Side-chain substitutions in an antibody Fv directed at the CUB domain of PAMR1

The surface covered by the binder lay on the CUB domain of human inactive serine protease PAMR1, where neighbouring strands presented a mixture of hydrophobic and polar side chains, bordered by loops carrying both positive and negative charges.

Target sequence: CGQVLRAPKGQILLESYPLNAHCEWTIHAKPGFVIQLRFVMLSLEFDYMCQYDYVEVRDGDNRDGQIIKRVCGNERPAPIQSIGSSLHVLFHSDGSKNFDGFHAIYEEI

Starting antibody Fv, heavy and light variable domains: VH: QVQLVESGGGVVRPGRSLRLSCAASGFTVSNYKMNWVRQAPGKGLEWVAYIRGRSGDKYYRDSVKGRFTISRDDSKNTLYLQMNSLRTEDTAVYYCARRGYTAGDSEGDGHALDVWGLGTTVTVSS VL: DIVMTQSPLSLSVTPGEPASISCRSSQSLVDSNGITFVDWYLQKPGHSPQLLIYLNDWRASGVPDRFSGSGSGTEYTLKISRVEAEDVGVYYCMQSVQIPYTFGQGTKLEIK

Modelled complex:
Amino acid sequence: CGQVLRAPKGQILLESYPLNAHCEWTIHAKPGFVIQLRFVMLSLEFDYMCQYDYVEVRDGDNRDGQIIKRVCGNERPAPIQSIGSSLHVLFHSDGSKNFDGFHAIYEEI
Amino acid sequence: QVQLVESGGGVVRPGRSLRLSCAASGFTVSNYKMNWVRQAPGKGLEWVAYIRGRSGDKYYRDSVKGRFTISRDDSKNTLYLQMNSLRTEDTAVYYCARRGYTAGDSEGDGHALDVWGLGTTVTVSS
Amino acid sequence: DIVMTQSPLSLSVTPGEPASISCRSSQSLVDSNGITFVDWYLQKPGHSPQLLIYLNDWRASGVPDRFSGSGSGTEYTLKISRVEAEDVGVYYCMQSVQIPYTFGQGTKLEIK
Repeated sequence: CGQVLRAPKGQILLESYPLNAHCEWTIHAKPGFVIQLRFVMLSLEFDYMCQYDYVEVRDGDNRDGQIIKRVCGNERPAPIQSIGSSLHVLFHSDGSKNFDGFHAIYEEI
Repeated sequence: QVQLVESGGGVVRPGRSLRLSCAASGFTVSNYKMNWVRQAPGKGLEWVAYIRGRSGDKYYRDSVKGRFTISRDDSKNTLYLQMNSLRTEDTAVYYCARRGYTAGDSEGDGHALDVWGLGTTVTVSS
Repeated sequence: DIVMTQSPLSLSVTPGEPASISCRSSQSLVDSNGITFVDWYLQKPGHSPQLLIYLNDWRASGVPDRFSGSGSGTEYTLKISRVEAEDVGVYYCMQSVQIPYTFGQGTKLEIK
């Protein structure tokens, strides 16, 4: 699961997520633009360190970029903005829990 | 192809019960928030209830709380609405509707009622 | 409950001309993350409702680009840039910012 996204706006939806999932999205904006990512819904297994189920947002187009935010639980973070023109979103799950997943939208700005 | 088909409507007297069914195909109901929406004759749309995907938490409009129960049977991929203590104001076409598809790599229509059934008619009259 | 008020309740349009439908809410439909929870649905005669616009200005899959949504706060608008015969039906706005989810009363669009 996961996708490369190049439209000037789009969305990432993962509801009722599978166990032991690793899903990656890479968002590319036009040169000179950055990406704003906003969560419409967040419902993941809570952990103080977000070690089990989480969404991890990084600047850049791969897993080696600077972490901007890692989230879990059901409290949505504030809007996230990339530093450059790419944003990397990773979803990871390992548990068998009744959670709804997440829904985020992005726009280049 | 994604499809929802309702059944179980009919004509009943006030105080009686009906159970509506909504058979889903092309997707797994437990992965979505599933809704009931009704439309009284000549009137607009009215949200009735939804059930959350995995958790199964249930939410209702006030006028049906305590009388209606939304549920699903995951082995039959079917959504239900048990309607007890029916009143004449419950007369309507009842639609089931899915909230947005996602498969993780999808660019689908999230957070909206993107698939609707054909409706089933409930008439409550004396 | 959030009250959704549509205007006009009826609209008669010459084919090829634009149409505009307004929806006013009794309170803001914008959440703390700046997300606007307004949908627009079309119910064609004899059919179930179908999604047109969600999250205020996102067009649903398969919906022609002549349909657009806009607005903020408590005022929202659905626009059809060039009305076609197939656009006949009743249009509903809906809020999903809080339960109970509520619809506007509907706007009937007809062709002159």

All structures and outcomes described here were computed by structure prediction, and binding was never measured. Residues were numbered sequentially along each chain, without an antibody numbering scheme, and those of the binder are labelled heavy or light. Each trial was made from, and compared with, the best design up to that point, called the baseline.

The first trial introduced heavy G110Q in CDR-H3, and predicted binding was weaker. The glycine had only grazed target Q11 and H103, and with glutamine the Fv could not be placed reliably. The loop may have needed the small size or backbone freedom of glycine.

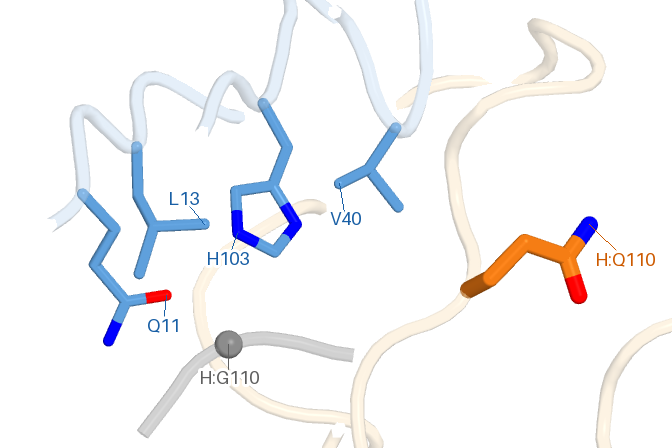
Heavy G110Q laid onto the earlier pose, with the old residue in gray, the new in orange and target Q11, L13, V40 and H103 in blue. Only one of the repeated predictions is pictured each time, with dashes for its possible hydrogen bonds; the discussion ignores those that don't recur across predictions.

Heavy T102G, in the same loop, improved predicted binding and was carried forward. The threonine had made no lasting contact, whereas the glycine lightly touched target L13, and light N33 gained packing against target R76. Since glycine offered so little surface itself, the benefit probably came from letting the loop settle differently.

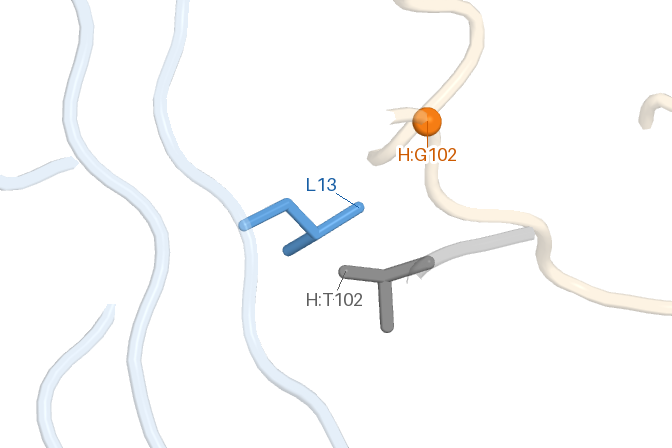
Heavy T102G beside target L13, with the old binder laid onto the new pose.

With light W58F in CDR-L2, predicted binding was stronger, and this design became the baseline. Phenylalanine lay against target K9, G10 and I105, as tryptophan had, but the pose shifted. Heavy S106 and D109 reached target M41, and heavy S106 formed a backbone hydrogen bond with target D100, which lost its salt bridge to heavy R52. The smaller ring may have allowed the Fv to reseat while preserving the aromatic contact.

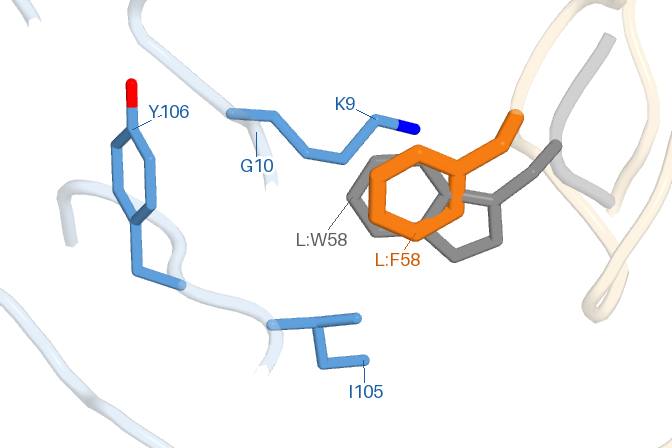
Light W58F with target K9, G10, I105 and Y106.

The CDR-H3 pair heavy A103S/G104M reduced predicted binding. The alanine had rested on target E15 and F102, while serine only brushed target L13. Methionine met target P18 in place of the glycine's faint contacts with target E15 and D100. The Fv moved, and both heavy R54 and S106 lost their bonds to target D100. Neither substitution could be blamed individually.

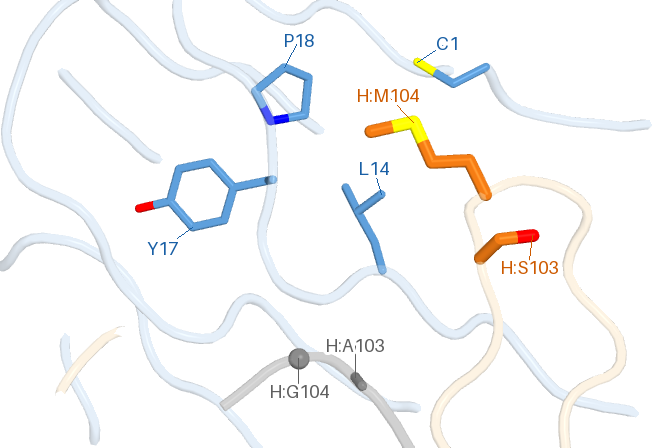
Heavy A103S/G104M near target C1, L14, Y17 and P18, with the old binder laid onto the new pose.

Combining heavy G108T with light D57S gave a design expected to be a much weaker binder. In CDR-H3, threonine lost the glycine's marginal contact with target V40. In CDR-L2, serine kept the backbone hydrogen bond to target K9 but replaced the aspartate's salt bridge and packing with another hydrogen bond. Heavy S106 also let go of target M41 and D100, and heavy D109 of target H103. Lost charge pairing and a more constrained heavy loop were both plausible causes.

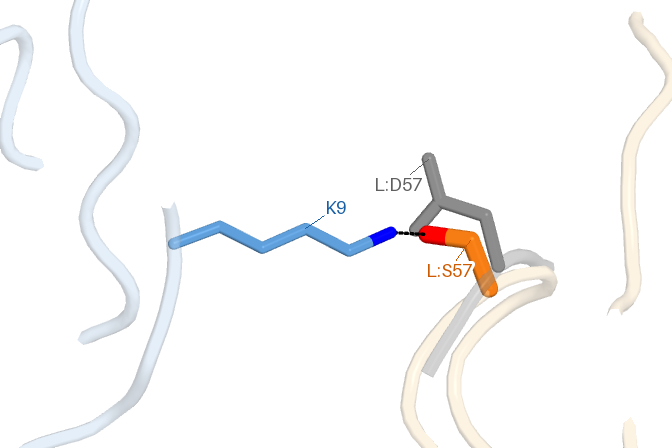
Light D57S beside target K9.

Heavy D109E left predicted binding essentially unchanged, so the baseline was retained. The aspartate had contacted target M41 and hydrogen-bonded to target H103, while the longer glutamate held neither, and light D57 lost its backbone bond to target K9. New hydrogen bonds from heavy R54 to target F99 and from heavy G102 to target E15 may have compensated.

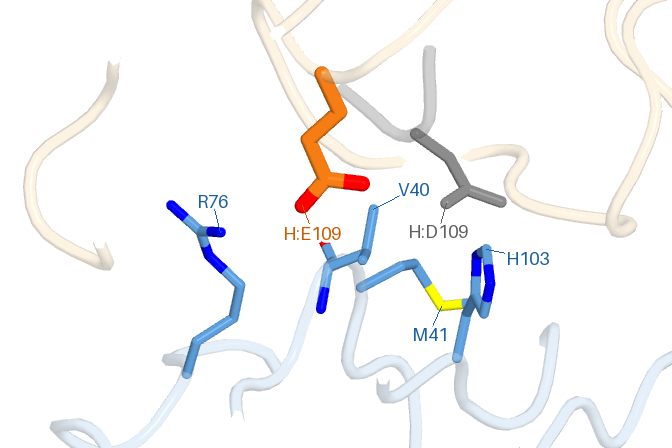
Heavy D109E with target V40, M41, R76 and H103.

After light N33E in CDR-L1, predicted binding was far weaker. Asparagine had hydrogen-bonded to the backbone of target F39 and P77 and leaned on target R76. Glutamate kept only the last contact, and the pose shifted, drawing heavy S106 and D109 off target M41. A carboxylate cannot donate hydrogen bonds to backbone carbonyls, and its charge was probably unwelcome beside them despite the nearby arginine.

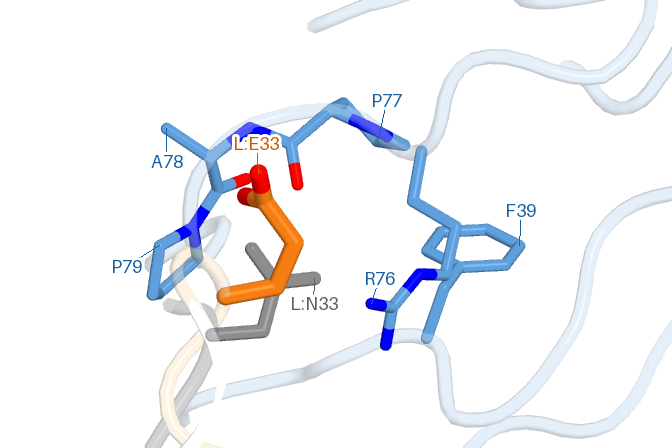
Light N33E with target F39, R76, P77, A78 and P79.

Light D31Y/G34Y, also in CDR-L1, greatly reduced predicted binding. The aspartate had formed a salt bridge with target R76, and the glycine a backbone hydrogen bond with target R38. No dependable pose emerged for the variant, so its contacts were unknown. Removal of the charge, crowding by two large rings, or both could have been responsible.

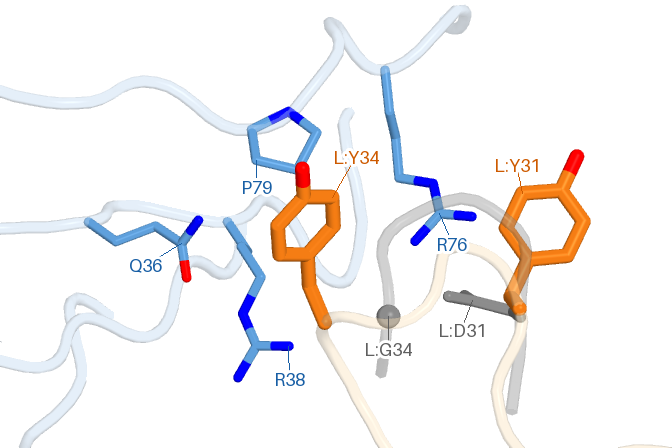
Light D31Y/G34Y laid onto the earlier pose, near target Q36, R38, R76 and P79.

The design carrying heavy V29F in CDR-H1 was expected to be a weaker binder. Neither residue held a contact with the target, yet the pose changed. Heavy N31 and Y101 gained contacts with target S16 and L13, respectively, while heavy S106 and D109 left target M41. The effect was presumably indirect, perhaps through altered packing within the heavy domain.

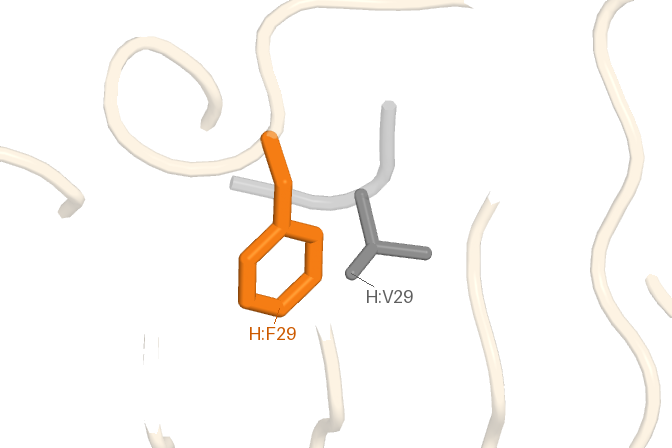
Heavy V29F, with no target residue close enough to be drawn.

Light L55V in CDR-L2 made predicted binding weaker. Leucine had just reached target V40, H103 and I105, and the shorter valine made no steady contact. Although some contacts formed elsewhere, hydrogen bonds to target F39, D100 and H103 disappeared. The reach of leucine may therefore have helped to seat the Fv over the strands.

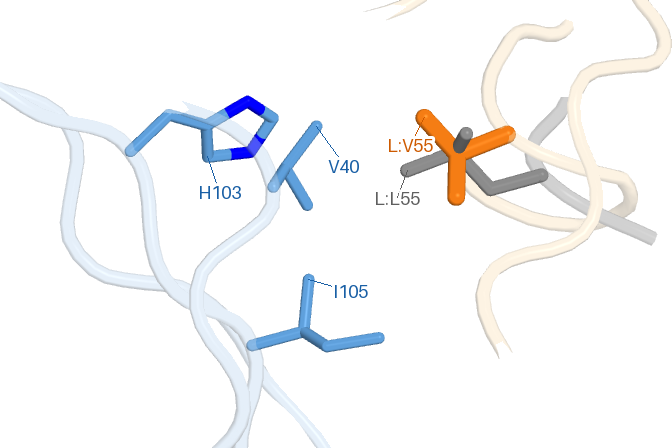
Light L55V with target V40, H103 and I105.

When heavy A103F was tried, predicted binding was reduced. The ring lay against target D100 instead of the alanine's partners, target E15 and F102. Heavy H111 gained contact with target V40, but hydrogen bonds from heavy D109 to target H103 and from light D57 to target K9 were lost. A bulky hydrophobic group seemed poorly suited to this acidic part of the surface.

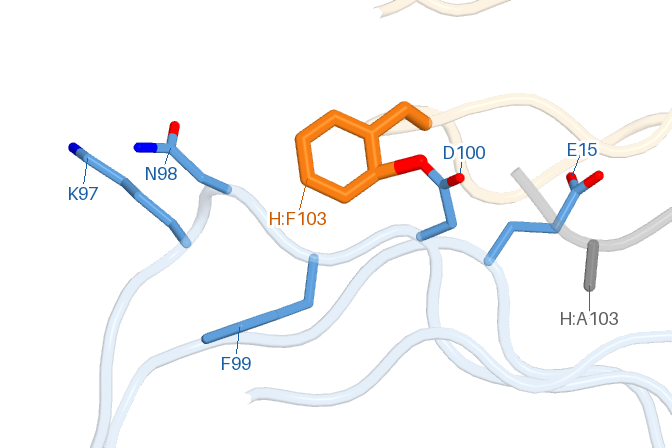
Heavy A103F near target E15 and K97 to D100, with the old binder laid onto the new pose.

Heavy R99G together with light N33Y made predicted binding stronger, and both entered the baseline. Heavy position 99, at the base of CDR-H3, had no stable target contact before or after. The tyrosine lay against target R76, an arrangement that can favor aromatic rings, but gave up the asparagine's hydrogen bonds to the target backbone, showing that these were dispensable in this setting. In the shifted pose, heavy Y101 met target E15 and D100 and heavy R54 packed against target D100, while heavy S106 and D109 left target M41. The gain could not be assigned to either substitution alone.

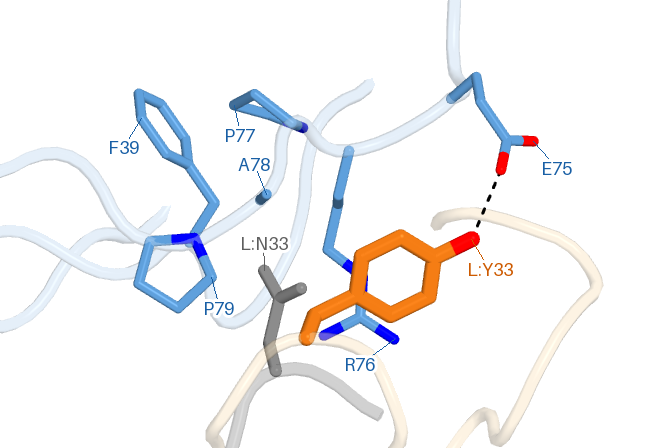
Light N33Y with target F39 and the loop from E75 to P79.

Pairing heavy N31S with light D57S reduced predicted binding. Heavy position 31 had no persistent target contact with either side chain. The light-chain serine formed a hydrogen bond to target K9 in place of the aspartate's backbone bond and packing, and heavy D105 lost its salt bridge with target R76. Both trials containing light D57S had thus fared worse, which suggested a preference for aspartate, although the substitution was never isolated.

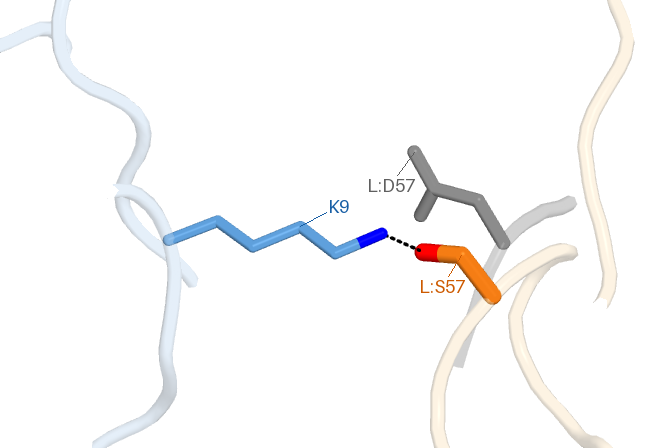
Light D57S and the neighbouring target K9.

Light F37D in CDR-L1 was expected to yield a weaker binder. Phenylalanine had covered target V40, whereas aspartate found no regular partner, and heavy R54 and D105 lost contacts with target D100 and R76, respectively. A short, charged side chain was probably a poor replacement for a ring lying over a hydrophobic valine.

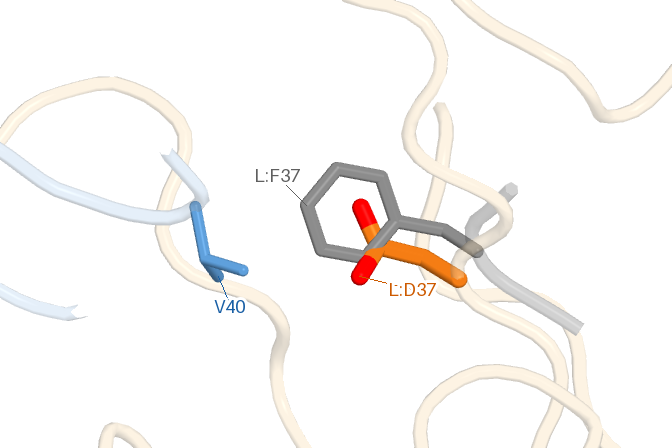
Light F37D beside target V40.

For heavy R54Y in CDR-H2, predicted binding was weaker. Arginine had both packed against target D100 and formed a salt bridge with it, while tyrosine rested on target F99 instead. As the pose moved, heavy Y101 and A103 also lost their hold on target D100, suggesting that the charge pair had helped to organize the surrounding contacts.

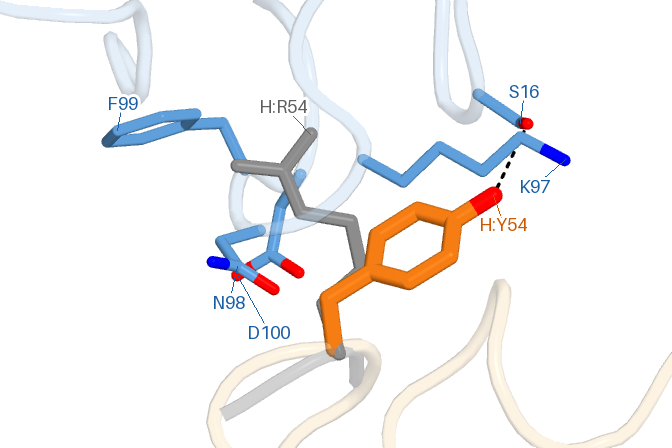
Heavy R54Y near target S16 and K97 to D100, with the old binder laid onto the new pose.

With heavy R54T and light I35L together, predicted binding was sharply reduced. Threonine, like tyrosine, exchanged the salt bridge to target D100 for contact with target F99. In CDR-L1, leucine kept target V40 and I105 but lost the isoleucine's contacts with target R38 and F39. The shifted pose brought light Y33 onto target A78 and P79 and separated heavy D105 from target R76. The missing positive charge probably contributed, but the share due to leucine's different branching remained unresolved.

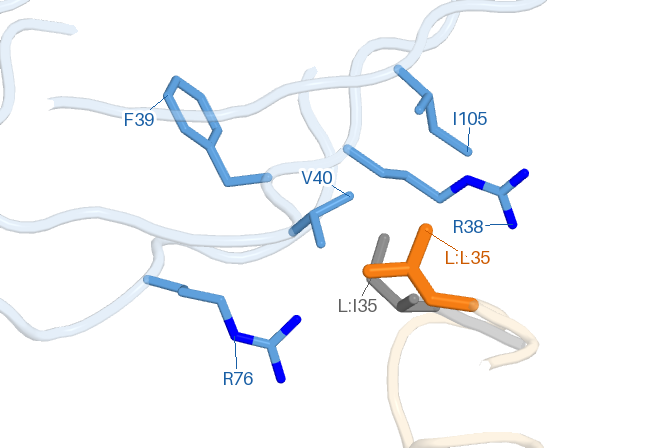
Light I35L with target R38, F39, V40, R76 and I105.

Heavy D114E, near the end of CDR-H3, left predicted binding about the same and was not kept. Neither acid engaged the target steadily, as was consistent with a conservative change outside the contact surface.

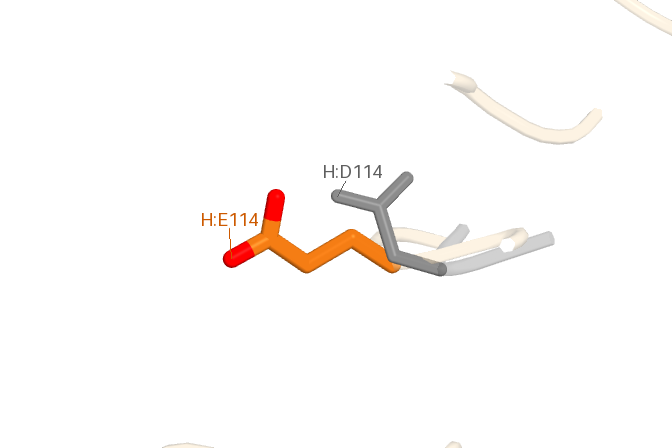
Heavy D114E, with no target residue near enough to be shown.

The best design overall carried heavy R99G/T102G and light N33Y/W58F. It was expected to be a much stronger binder than the starting Fv, although its interface was predicted with only moderate confidence.

Final sequences: VH: QVQLVESGGGVVRPGRSLRLSCAASGFTVSNYKMNWVRQAPGKGLEWVAYIRGRSGDKYYRDSVKGRFTISRDDSKNTLYLQMNSLRTEDTAVYYCARGGYGAGDSEGDGHALDVWGLGTTVTVSS VL: DIVMTQSPLSLSVTPGEPASISCRSSQSLVDSYGITFVDWYLQKPGHSPQLLIYLNDFRASGVPDRFSGSGSGTEYTLKISRVEAEDVGVYYCMQSVQIPYTFGQGTKLEIK

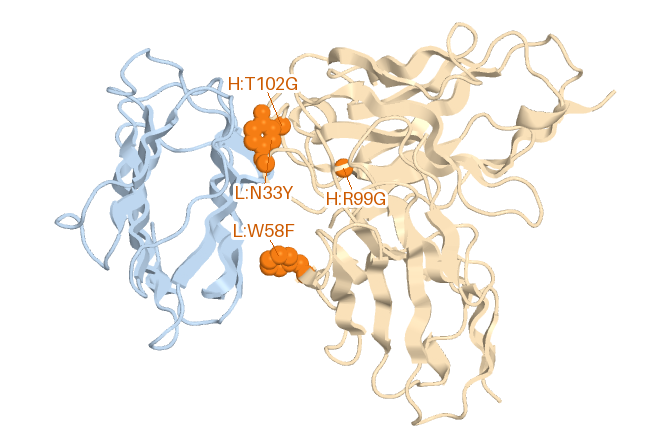
The whole final complex, with the target in pale blue, the binder in pale orange and side chains that differ from the start as orange spheres.

Taken together, the predictions favored a binder that covered the target's strands with hydrophobic light-chain residues and met its flanking loops with complementary charges. Light I35, F37 and L55 gathered on target V40, with light I35 extending to target R38, F39 and I105. At light position 58, phenylalanine was preferred to tryptophan against target K9, G10 and I105. Hydrogen bonds bordered this patch, joining light G34 to target R38, light Y54 in the framework to target Q11, and light D57 to target K9.

On the loops, the favored design met target R76 with two acids, light D31 and heavy D105, and the ring of light Y33. Target D100 was best served by the positive charge of heavy R54, supported by packing from heavy Y101 and a backbone bond from the small heavy A103. Glycine was favored at heavy 102 and 110, whereas glycine at heavy 99 and tyrosine at light 33 were supported only as a pair. The predictions argued against an acid at light 33 or 37, a shorter side chain at light 55, a bulky ring at heavy 29 or 103, paired tyrosines at light 31 and 34, and loss of the arginine at heavy 54.